# Editing a minibinder against bacterial single-stranded DNA-binding protein

The target is a bacterial single-stranded DNA-binding protein.

Target sequence: MVAFNRVILAGNLVRDPEIRYLPSGLSVTSFAIAVNSRYRQNNELKEEVSYFDIVAFGKLGETCAEYLSKGRPVLVEGRLRQRRWESEGTKRSKIEVVAGGIQFLGGGPKSGGSEGEPGGTPTDTQEDDIPF

Starting binder sequence: GEEEEEIVAEFEEMLRNAEDDPEALHRLLLKIIVRYLKTGSPGVLAIIRQIAEVYRKQGYSVIFDENSFAFIIQ

Backbone model:
Amino acid sequence: MVAFNRVILAGNLVRDPEIRYLPSGLSVTSFAIAVNSRYRQNNELKEEVSYFDIVAFGKLGETCAEYLSKGRPVLVEGRLRQRRWESEGTKRSKIEVVAGGIQFLGGGPKSGGSEGEPGGTPTDTQEDDIPF
Amino acid sequence: GEEEEEIVAEFEEMLRNAEDDPEALHRLLLKIIVRYLKTGSPGVLAIIRQIAEVYRKQGYSVIFDENSFAFIIQ
């Protein structure tokens, strides 16, 4: 069987990354990005926002936790994963993007160069609004 | 300009070399997407559309939202 599942998203972090460590010592970093779509419909400018949960393991995740913060623009490449668990007897699930690569699209906190164009209208949303 | 034309030609050559290898094509797509996000180049966007069609010919379902950036291959 050949499985090829790839997701490539460009967006802005909606919150600072959260890093945790498994008993094995493997780090797990979580954050979400807002992907804004601006288009015209019936000669009106429309804007829609989609939110994607991102998880990154190991060094990639540690780099994200070190260099990324709310509002930062990134390109995320990875694959979709359904995470399932049980909470108080109720089965829960959500879809996450397991990052295989992340590219920082703007100036970072450790960048010494000037970046004159921060994201114009970043989307600020609460992290818990997962549609599934 | 002339620099964009050279970049587009380079990407087109790389596409020809990668189109039979989905993993190579994926790596190329990432490079081209980054260029498009920085430049807005119509020539670079046209190559992204070509890549989507190459994947579709291989039987993948491809969603490409040009109004934001989301490219999904299944």
């Amino acid at each position: 069987m050949v499985a090829f599942n790839r997701v490539i998203l460009a967006g802005n972090l909606v919150r600072d990354p959260e890093i945790r460590y498994l008993p094995s010592g493997l780090s797990v970093t979580s954050f979400a990005i807002a992907v804004n779509s601006r288009y015209r419909q019936n000669n009106e400018l429309k804007e829609e926002v989609s939110y994607f949960d991102i998880v990154a393991f190991g060094k990639l995740g540690e780099t994200c936790a070190e260099y990324l913060s709310k509002g930062r623009p990134v390109l995320v490449e990875g694959r979709l994963r359904q995470r399932r668990w049980e909470s108080e007897g109720t089965k829960r699930s959500k879809i996450e993007v397991v990052a295989g690569g992340i590219q920082f699209l703007g100036g970072g906190p450790k960048s010494g160069g000037s970046e004159g164009e921060p994201g114009g209208t970043p989307t600020d949303t609460q992290e818990d609004d997962i549609p599934f | 300009g002339e620099e964009e034309e050279e970049i587009v030609a380079e990407f087109e050559e790389m596409l020809r070399n990668a189109e039979d290898d989905p993993e190579a094509l994926h790596r190329l797509l990432l490079k081209i997407i980054v260029r498009y996000l920085k430049t807005g180049s119509p020539g670079v966007l046209a190559i992204i559309r070509q890549i989507a069609e190459v994947y579709r010919k291989q039987g993948y379902s491809v969603i490409f939202d040009e109004n934001s950036f989301a490219f999904i291959i299944q």

All structures and binding changes here are computed predictions, not laboratory measurements.

## Round 1: F71Y/I73E

Could F71Y/I73E boost the binder's affinity for the target? No, it likely reduces binding.

In the starting design, strand 2 residues F71 and I73 form backbone hydrogen bonds with target I8 and R6 respectively, and I73 rests against target F4. The variant cannot be placed reliably on the target. A charge beside the F4 ring is a plausible cause, though the added hydroxyl at 71 may also matter. The starting design remains the incumbent, the best design so far.

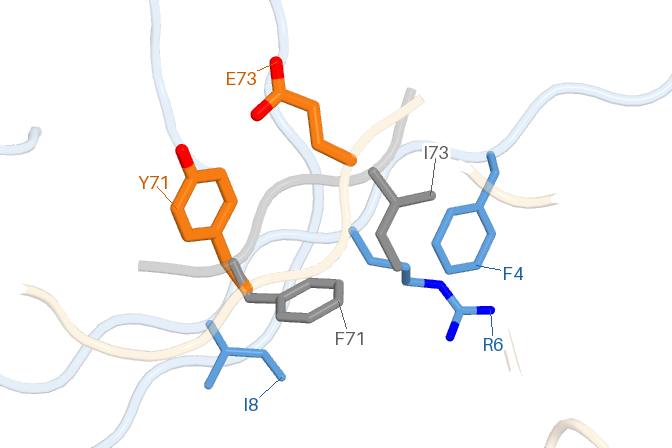
F71Y/I73E near target F4, R6 and I8, with old side chains in gray, new ones in orange and target residues in blue. Throughout, dashed lines are the polar contacts of just the one model drawn; a bond that most other predictions lack is treated as absent in the text.

## Round 2: P22I/Y55Q/D65S

Would P22I/Y55Q/D65S hurt how this binder sticks to the target? Yes, it is predicted to hurt.

Binder P22 in helix 2 and Y55 in helix 3 both contact target F4, while D65 in strand 1 only grazes target S37. The variant has no dependable bound structure. Disturbing the nonpolar surroundings of F4 may be responsible, but the edits cannot be separated.

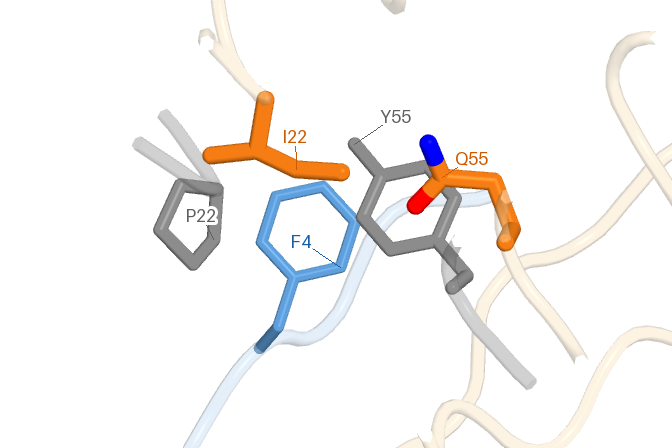
P22I and Y55Q with target F4.

## Round 3: L30V/F71V

Is the L30V/F71V variant predicted to bind more strongly? Yes, it appears to, and it becomes the incumbent.

In helix 2, V30 keeps leucine's contacts with target I8 and E77. V71 keeps the backbone bond to I8 and now also packs against it. Binder V34 reaches target Q103 and binder N67 reaches target S37, although binder H26 leaves target F4 and binder F69 loses its backbone bond to target A10. Smaller side chains may fit better around I8, but the credit belongs to the pair.

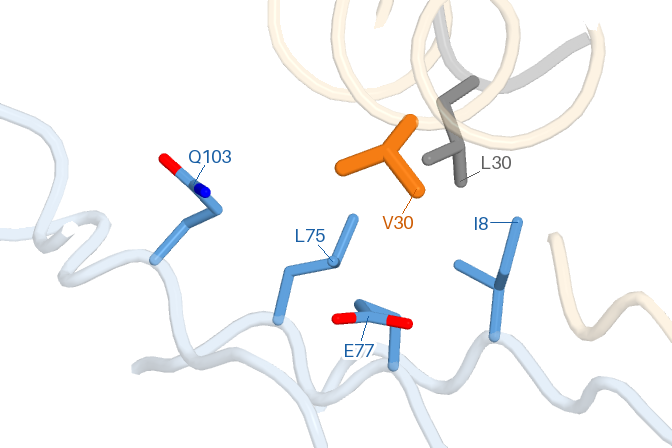
L30V with target I8, L75, E77 and Q103.

## Round 4: E23D/K31R/N67D

Is E23D/K31R/N67D favorable or unfavorable for binding? The prediction is unfavorable.

In helix 2, the shorter D23 keeps the salt bridge to target R6 but loses target F4, and position 31 has no lasting contact before or after. In the binder's loop, D67 stays against target R38 and Y39 but gives up S37. Either lost contact could contribute.

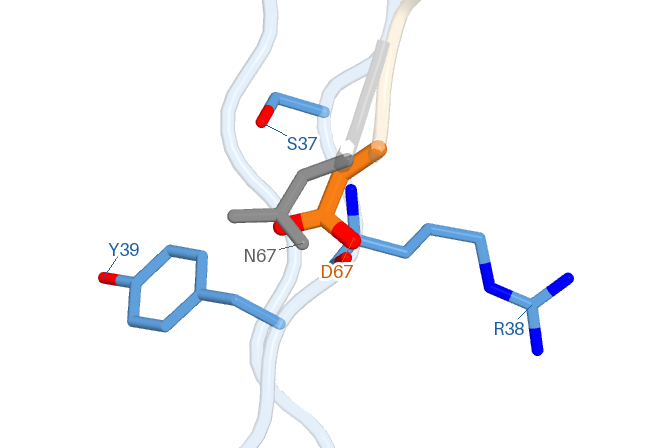
N67D with target S37, R38 and Y39.

## Round 5: P22A/N67D/I73T

Could P22A/N67D/I73T strengthen binding? No, it likely weakens it greatly.

The binder shifts on the target. A22 and T73 still meet target F4, but position 73 loses its backbone bond to target R6, and D67 only brushes target V35, N36 and S37. Binder V71 loses both its bond and its packing with target I8, and binder S68 leaves S37. The pairing between binder and target strands seems to come apart, which could explain so large a drop.

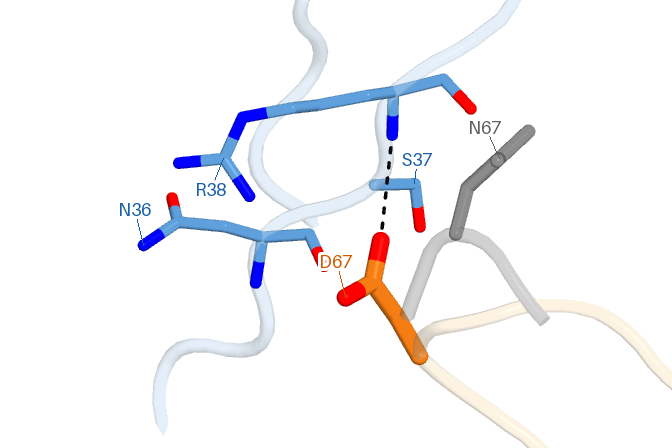
N67D with target N36, S37 and R38, the old binder superimposed on the new pose.

## Round 6: P22A

Would P22A alone hurt binding? No, it likely has no real effect.

Alanine touches target F4 as proline does, so the proline ring seems dispensable. This points to N67D, I73T or the combination of edits as the trouble in round 5. The incumbent keeps P22.

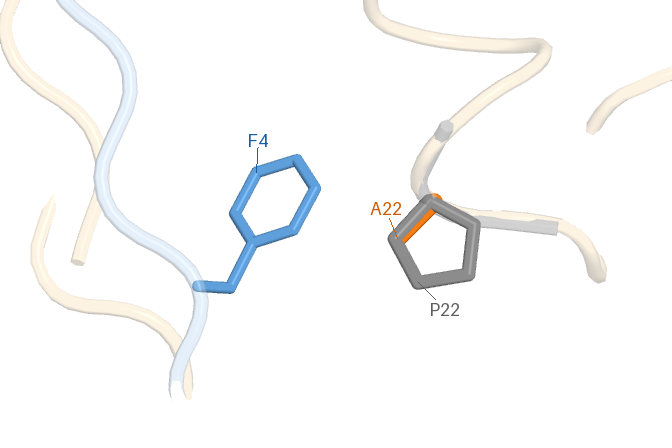
P22A with target F4.

## Round 7: Y55F

Is the Y55F variant predicted to bind more strongly? No, it appears comparable.

Either ring at this helix 3 position lies against target F4, suggesting that the hydroxyl adds little. Y55 stays.

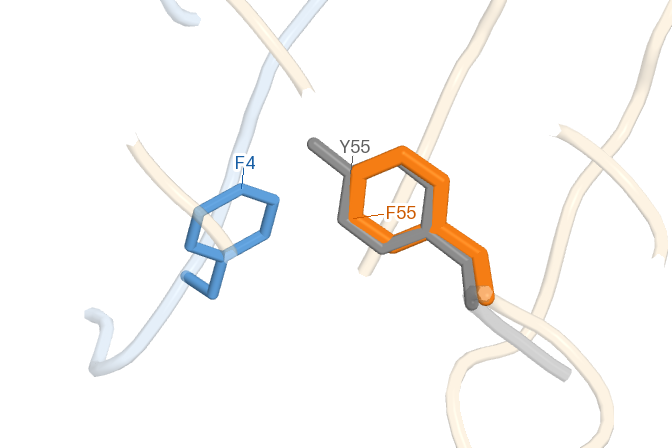
Y55F with target F4.

## Round 8: P22I/R35M

Does P22I/R35M favor or disfavor binding? It is expected to disfavor it.

Unlike proline or alanine, I22 makes no sustained contact with target F4. Position 35, also in helix 2, has no stable target partner in either form. The branched isoleucine may fit poorly beside F4, although an indirect effect of R35M remains possible.

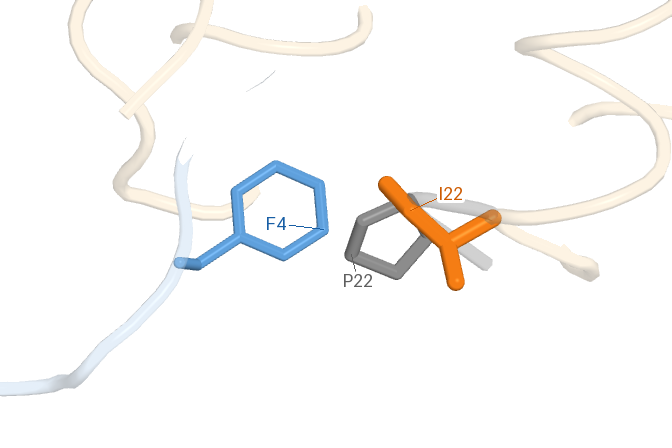
P22I with target F4.

## Round 9: H26V

Could H26V raise the binder's affinity? Yes, it likely raises it a great deal, and the variant becomes the incumbent.

H26 in helix 2 lies against target R6 and I8 and hydrogen-bonds to target E77. Valine gives up that bond and the I8 contact, and sits against target F4, R6 and E77. Binder V30 also gains target L75 and Q103. A compact nonpolar side chain probably lets the helix settle more snugly on the target's strands, which can be worth more than a hydrogen bond.

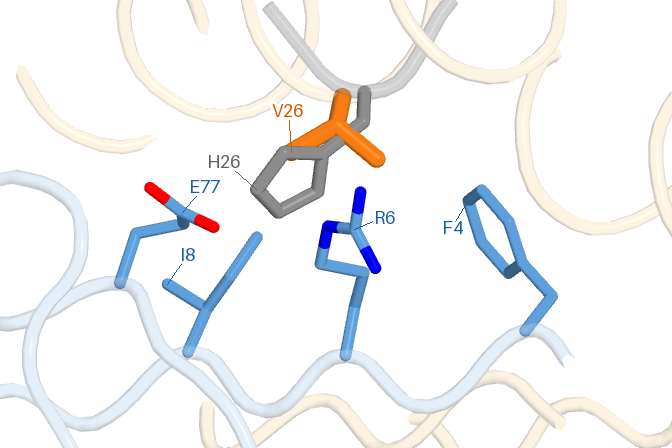
H26V with target F4, R6, I8 and E77.

## Round 10: I33T/A52I/Y60F

Would I33T/A52I/Y60F loosen the binder's hold? No, it is actually predicted to help, and all three edits join the incumbent.

In helix 2, T33 keeps target L75 but loses I8. Position 52 in helix 3 makes no lasting contact either way, and loop residue F60 meets target F4 as tyrosine does. Binder D65 gains a hydrogen bond to target S37, while binder V71 stops packing against I8. These mixed changes do not clearly explain the gain or single out an edit.

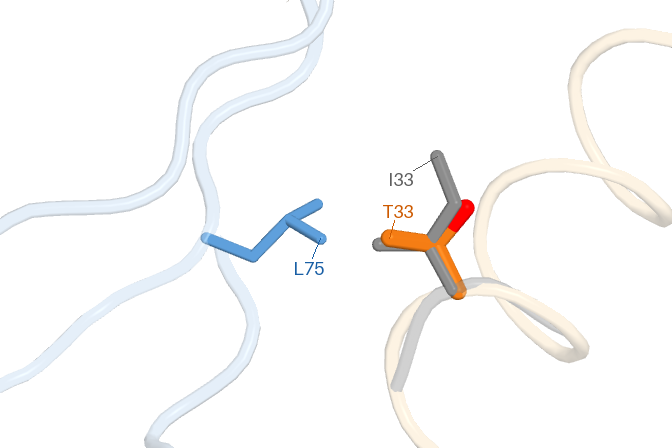
I33T with target L75, the old binder superimposed on the new pose.

## Round 11: I72L

Is the I72L variant predicted to bind more tightly? No, it appears to bind more weakly.

I72 in strand 2 rests on target V7, whereas leucine only skims target N5, R6, V7 and L80. Binder N67 also loses target S37. Isoleucine branches at its beta carbon, a shape that suits strands and may fit V7 better.

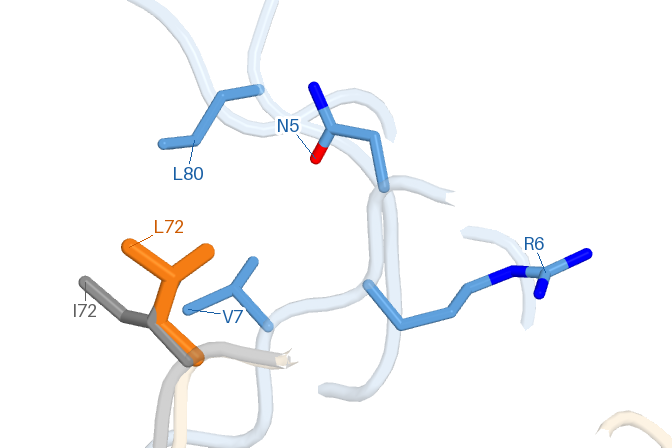
I72L with target N5, R6, V7 and L80.

## Round 12: I7M/V71T/I72V

Is I7M/V71T/I72V favorable or unfavorable? Neither; it looks neutral in the prediction, so the incumbent stands.

T71 preserves the backbone bond to target I8, and V72 preserves the packing with target V7. Binder position 7, in helix 1, has no persistent contact. Both new strand residues are beta-branched, which may be why they are tolerated.

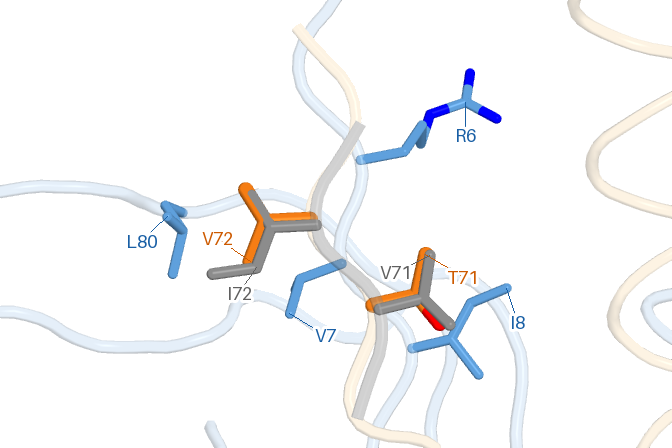
V71T and I72V with target R6, V7, I8 and L80.

## Round 13: R35L/L37F/V71E

Could R35L/L37F/V71E improve binding? No, it likely reduces it sharply.

In the incumbent's helix 2, R35 has no regular partner and L37 lightly touches target A10, L75 and L105. V71 bonds to the backbone of target I8. No trustworthy bound arrangement emerges for the variant. A charge near the nonpolar I8 is a reasonable suspect, as is extra bulk at 37, but neither is tested alone.

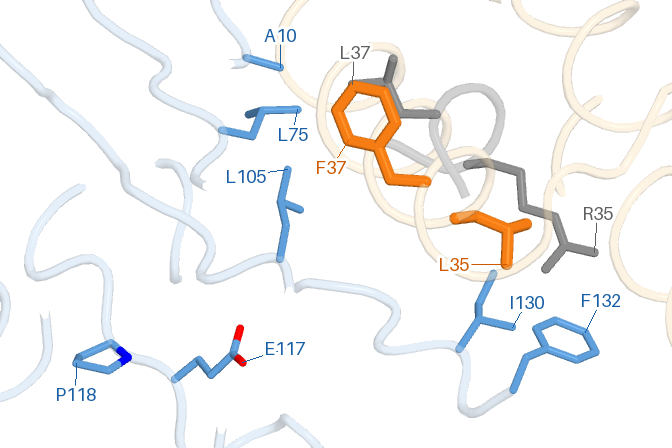
L37F and R35L with target A10, L75, L105, E117, P118, I130 and F132.

## Round 14: E3R

Would E3R weaken binding? No, it likely makes little difference and is not kept.

Neither side chain at this helix 1 position engages the target consistently, which probably explains why reversing the charge matters so little.

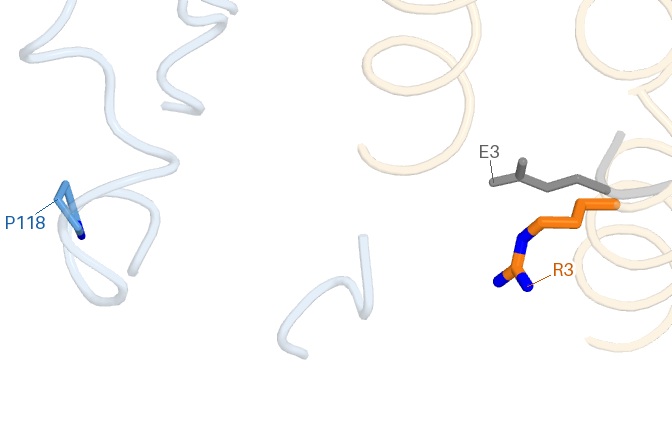
E3R with target P118.

## Round 15: E3R/E23D/R35N

Is E3R/E23D/R35N predicted to give stronger binding? No, it appears similar, and the incumbent stays.

Binder E23 touches target F4 and forms salt bridges with target R6 and R79, while D23 retains only the R6 bridge. Binder positions 3 and 35 still lack stable contacts. The extra reach of glutamate seems dispensable here, which cautions against blaming E23D alone for round 4.

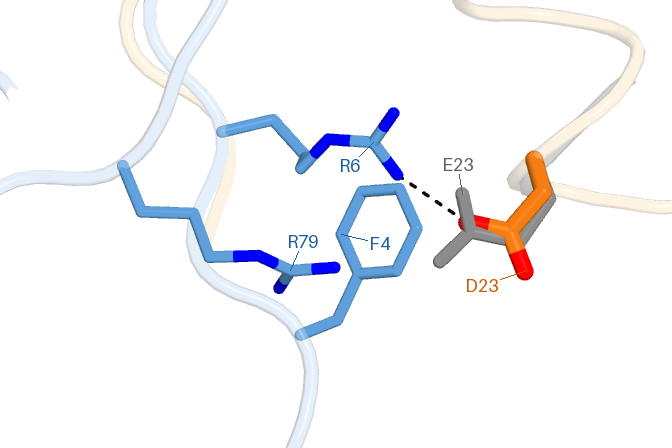
E23D with target F4, R6 and R79.

## Round 16: N67G/I72L

Does N67G/I72L favor or disfavor binding? Neither; the computed effect looks neutral, and the pair is not kept.

Binder N67 lies along target S37, R38 and Y39, whereas G67 makes a backbone hydrogen bond with R38. L72 packs against target L80 in place of V7. Since I72L alone is predicted to weaken this same incumbent, glycine appears to compensate, perhaps by letting the loop bend to form its new bond.

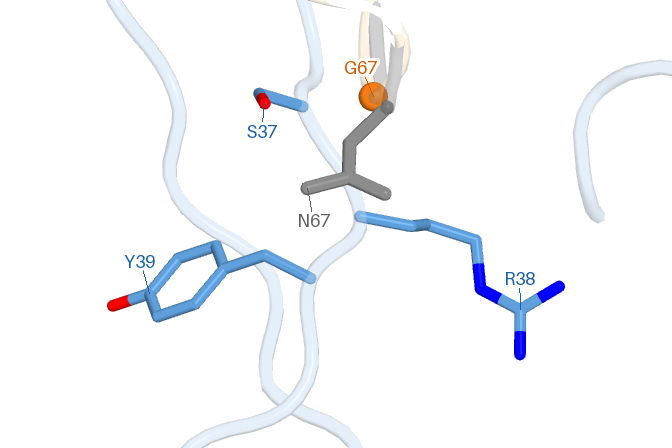
N67G with target S37, R38 and Y39.

## Round 17: I7Y/V30F/A70I

Could I7Y/V30F/A70I boost affinity? No, it likely lowers it.

F30 keeps valine's contacts with target I8, L75, E77 and Q103 and adds V76, G101 and I102. In strand 2, A70 only grazes target I8 and L9, while I70 packs against target L9 and V35. Binder position 7 remains unengaged. Binder F69 regains its backbone bond to target A10, but binder V34 and N67 lose target L105 and S37 respectively. The added bulk may unsettle neighboring contacts, so touching more of the target need not help.

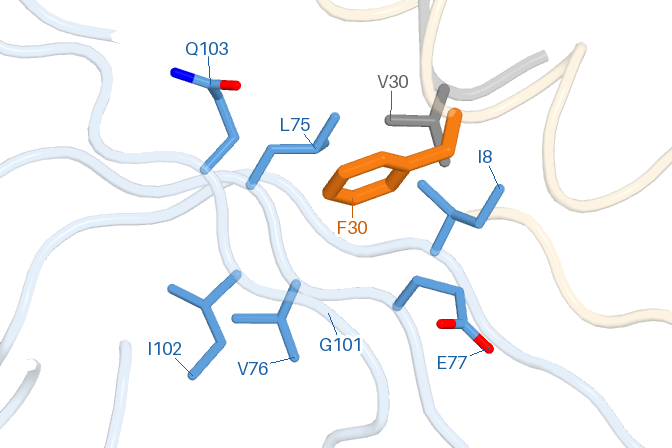
V30F with target I8, L75, V76, E77, G101, I102 and Q103.

## Round 18: E13R

Would E13R hurt how the binder sticks? No, binding likely stays level, and the incumbent is unchanged.

This helix 1 position has no lasting target contact with either charge, much like position 3.

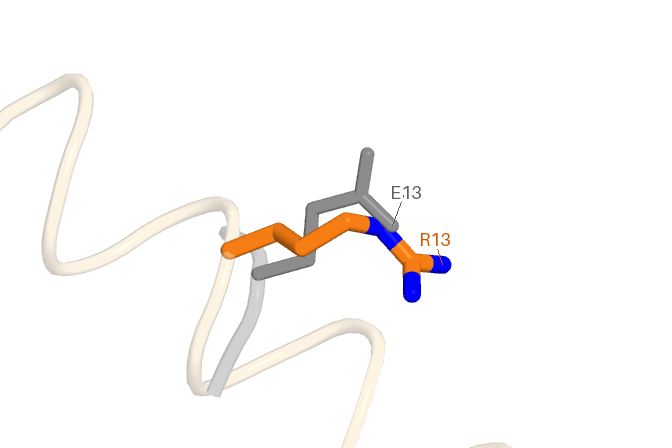
E13R, with no target residue near enough to draw.

## The best design

The best design overall is the incumbent from round 10, carrying H26V/L30V/I33T/A52I/Y60F/F71V. It is predicted to bind far better than the starting design, and its interface is modeled with confidence.

Final binder sequence: GEEEEEIVAEFEEMLRNAEDDPEALVRLLVKITVRYLKTGSPGVLAIIRQIIEVYRKQGFSVIFDENSFAVIIQ

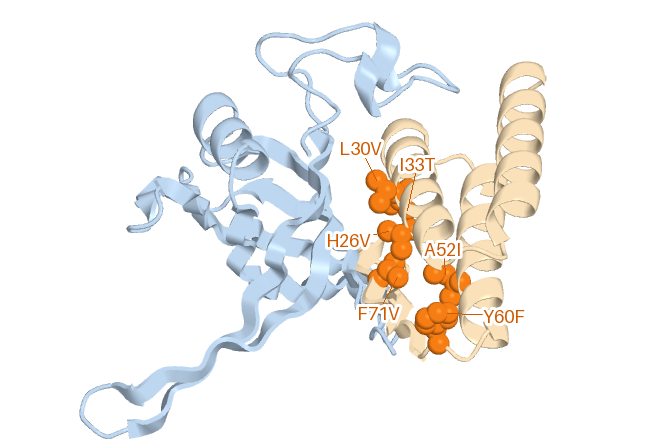
The whole final complex, with the target in pale blue, the binder in pale orange and side chains that differ from the start as orange spheres.

## What this target wants from a binder

The predictions favor a binder strand paired with the target's, through backbone bonds from positions 71 and 73 to target I8 and R6. Uncharged, beta-branched residues suit it: valine or threonine at 71, isoleucine or valine at 72 against target V7, and isoleucine at 73. Variants with glutamate at 71 or 73, or threonine at 73, fare worse, though each carries other edits.

Along helix 2, they favor compact side chains facing target I8, L75, E77 and Q103. Valine at 26 is the clearest single gain, and L29, V30, T33 and V34 complete this face. A bulky ring at 30 looks risky. An acidic residue at 23 supplies the salt bridge to target R6.

Around target F4, the favored arrangement is a small residue at binder position 22, proline or alanine rather than isoleucine, with aromatic rings at 55 and 60. Binder D65, N67 and S68 hold the target's S37 to Y39 stretch. Glycine appears workable at 67, whereas aspartate there occurs only in variants predicted to bind more weakly. Charge reversals in helix 1 offer no predicted gain.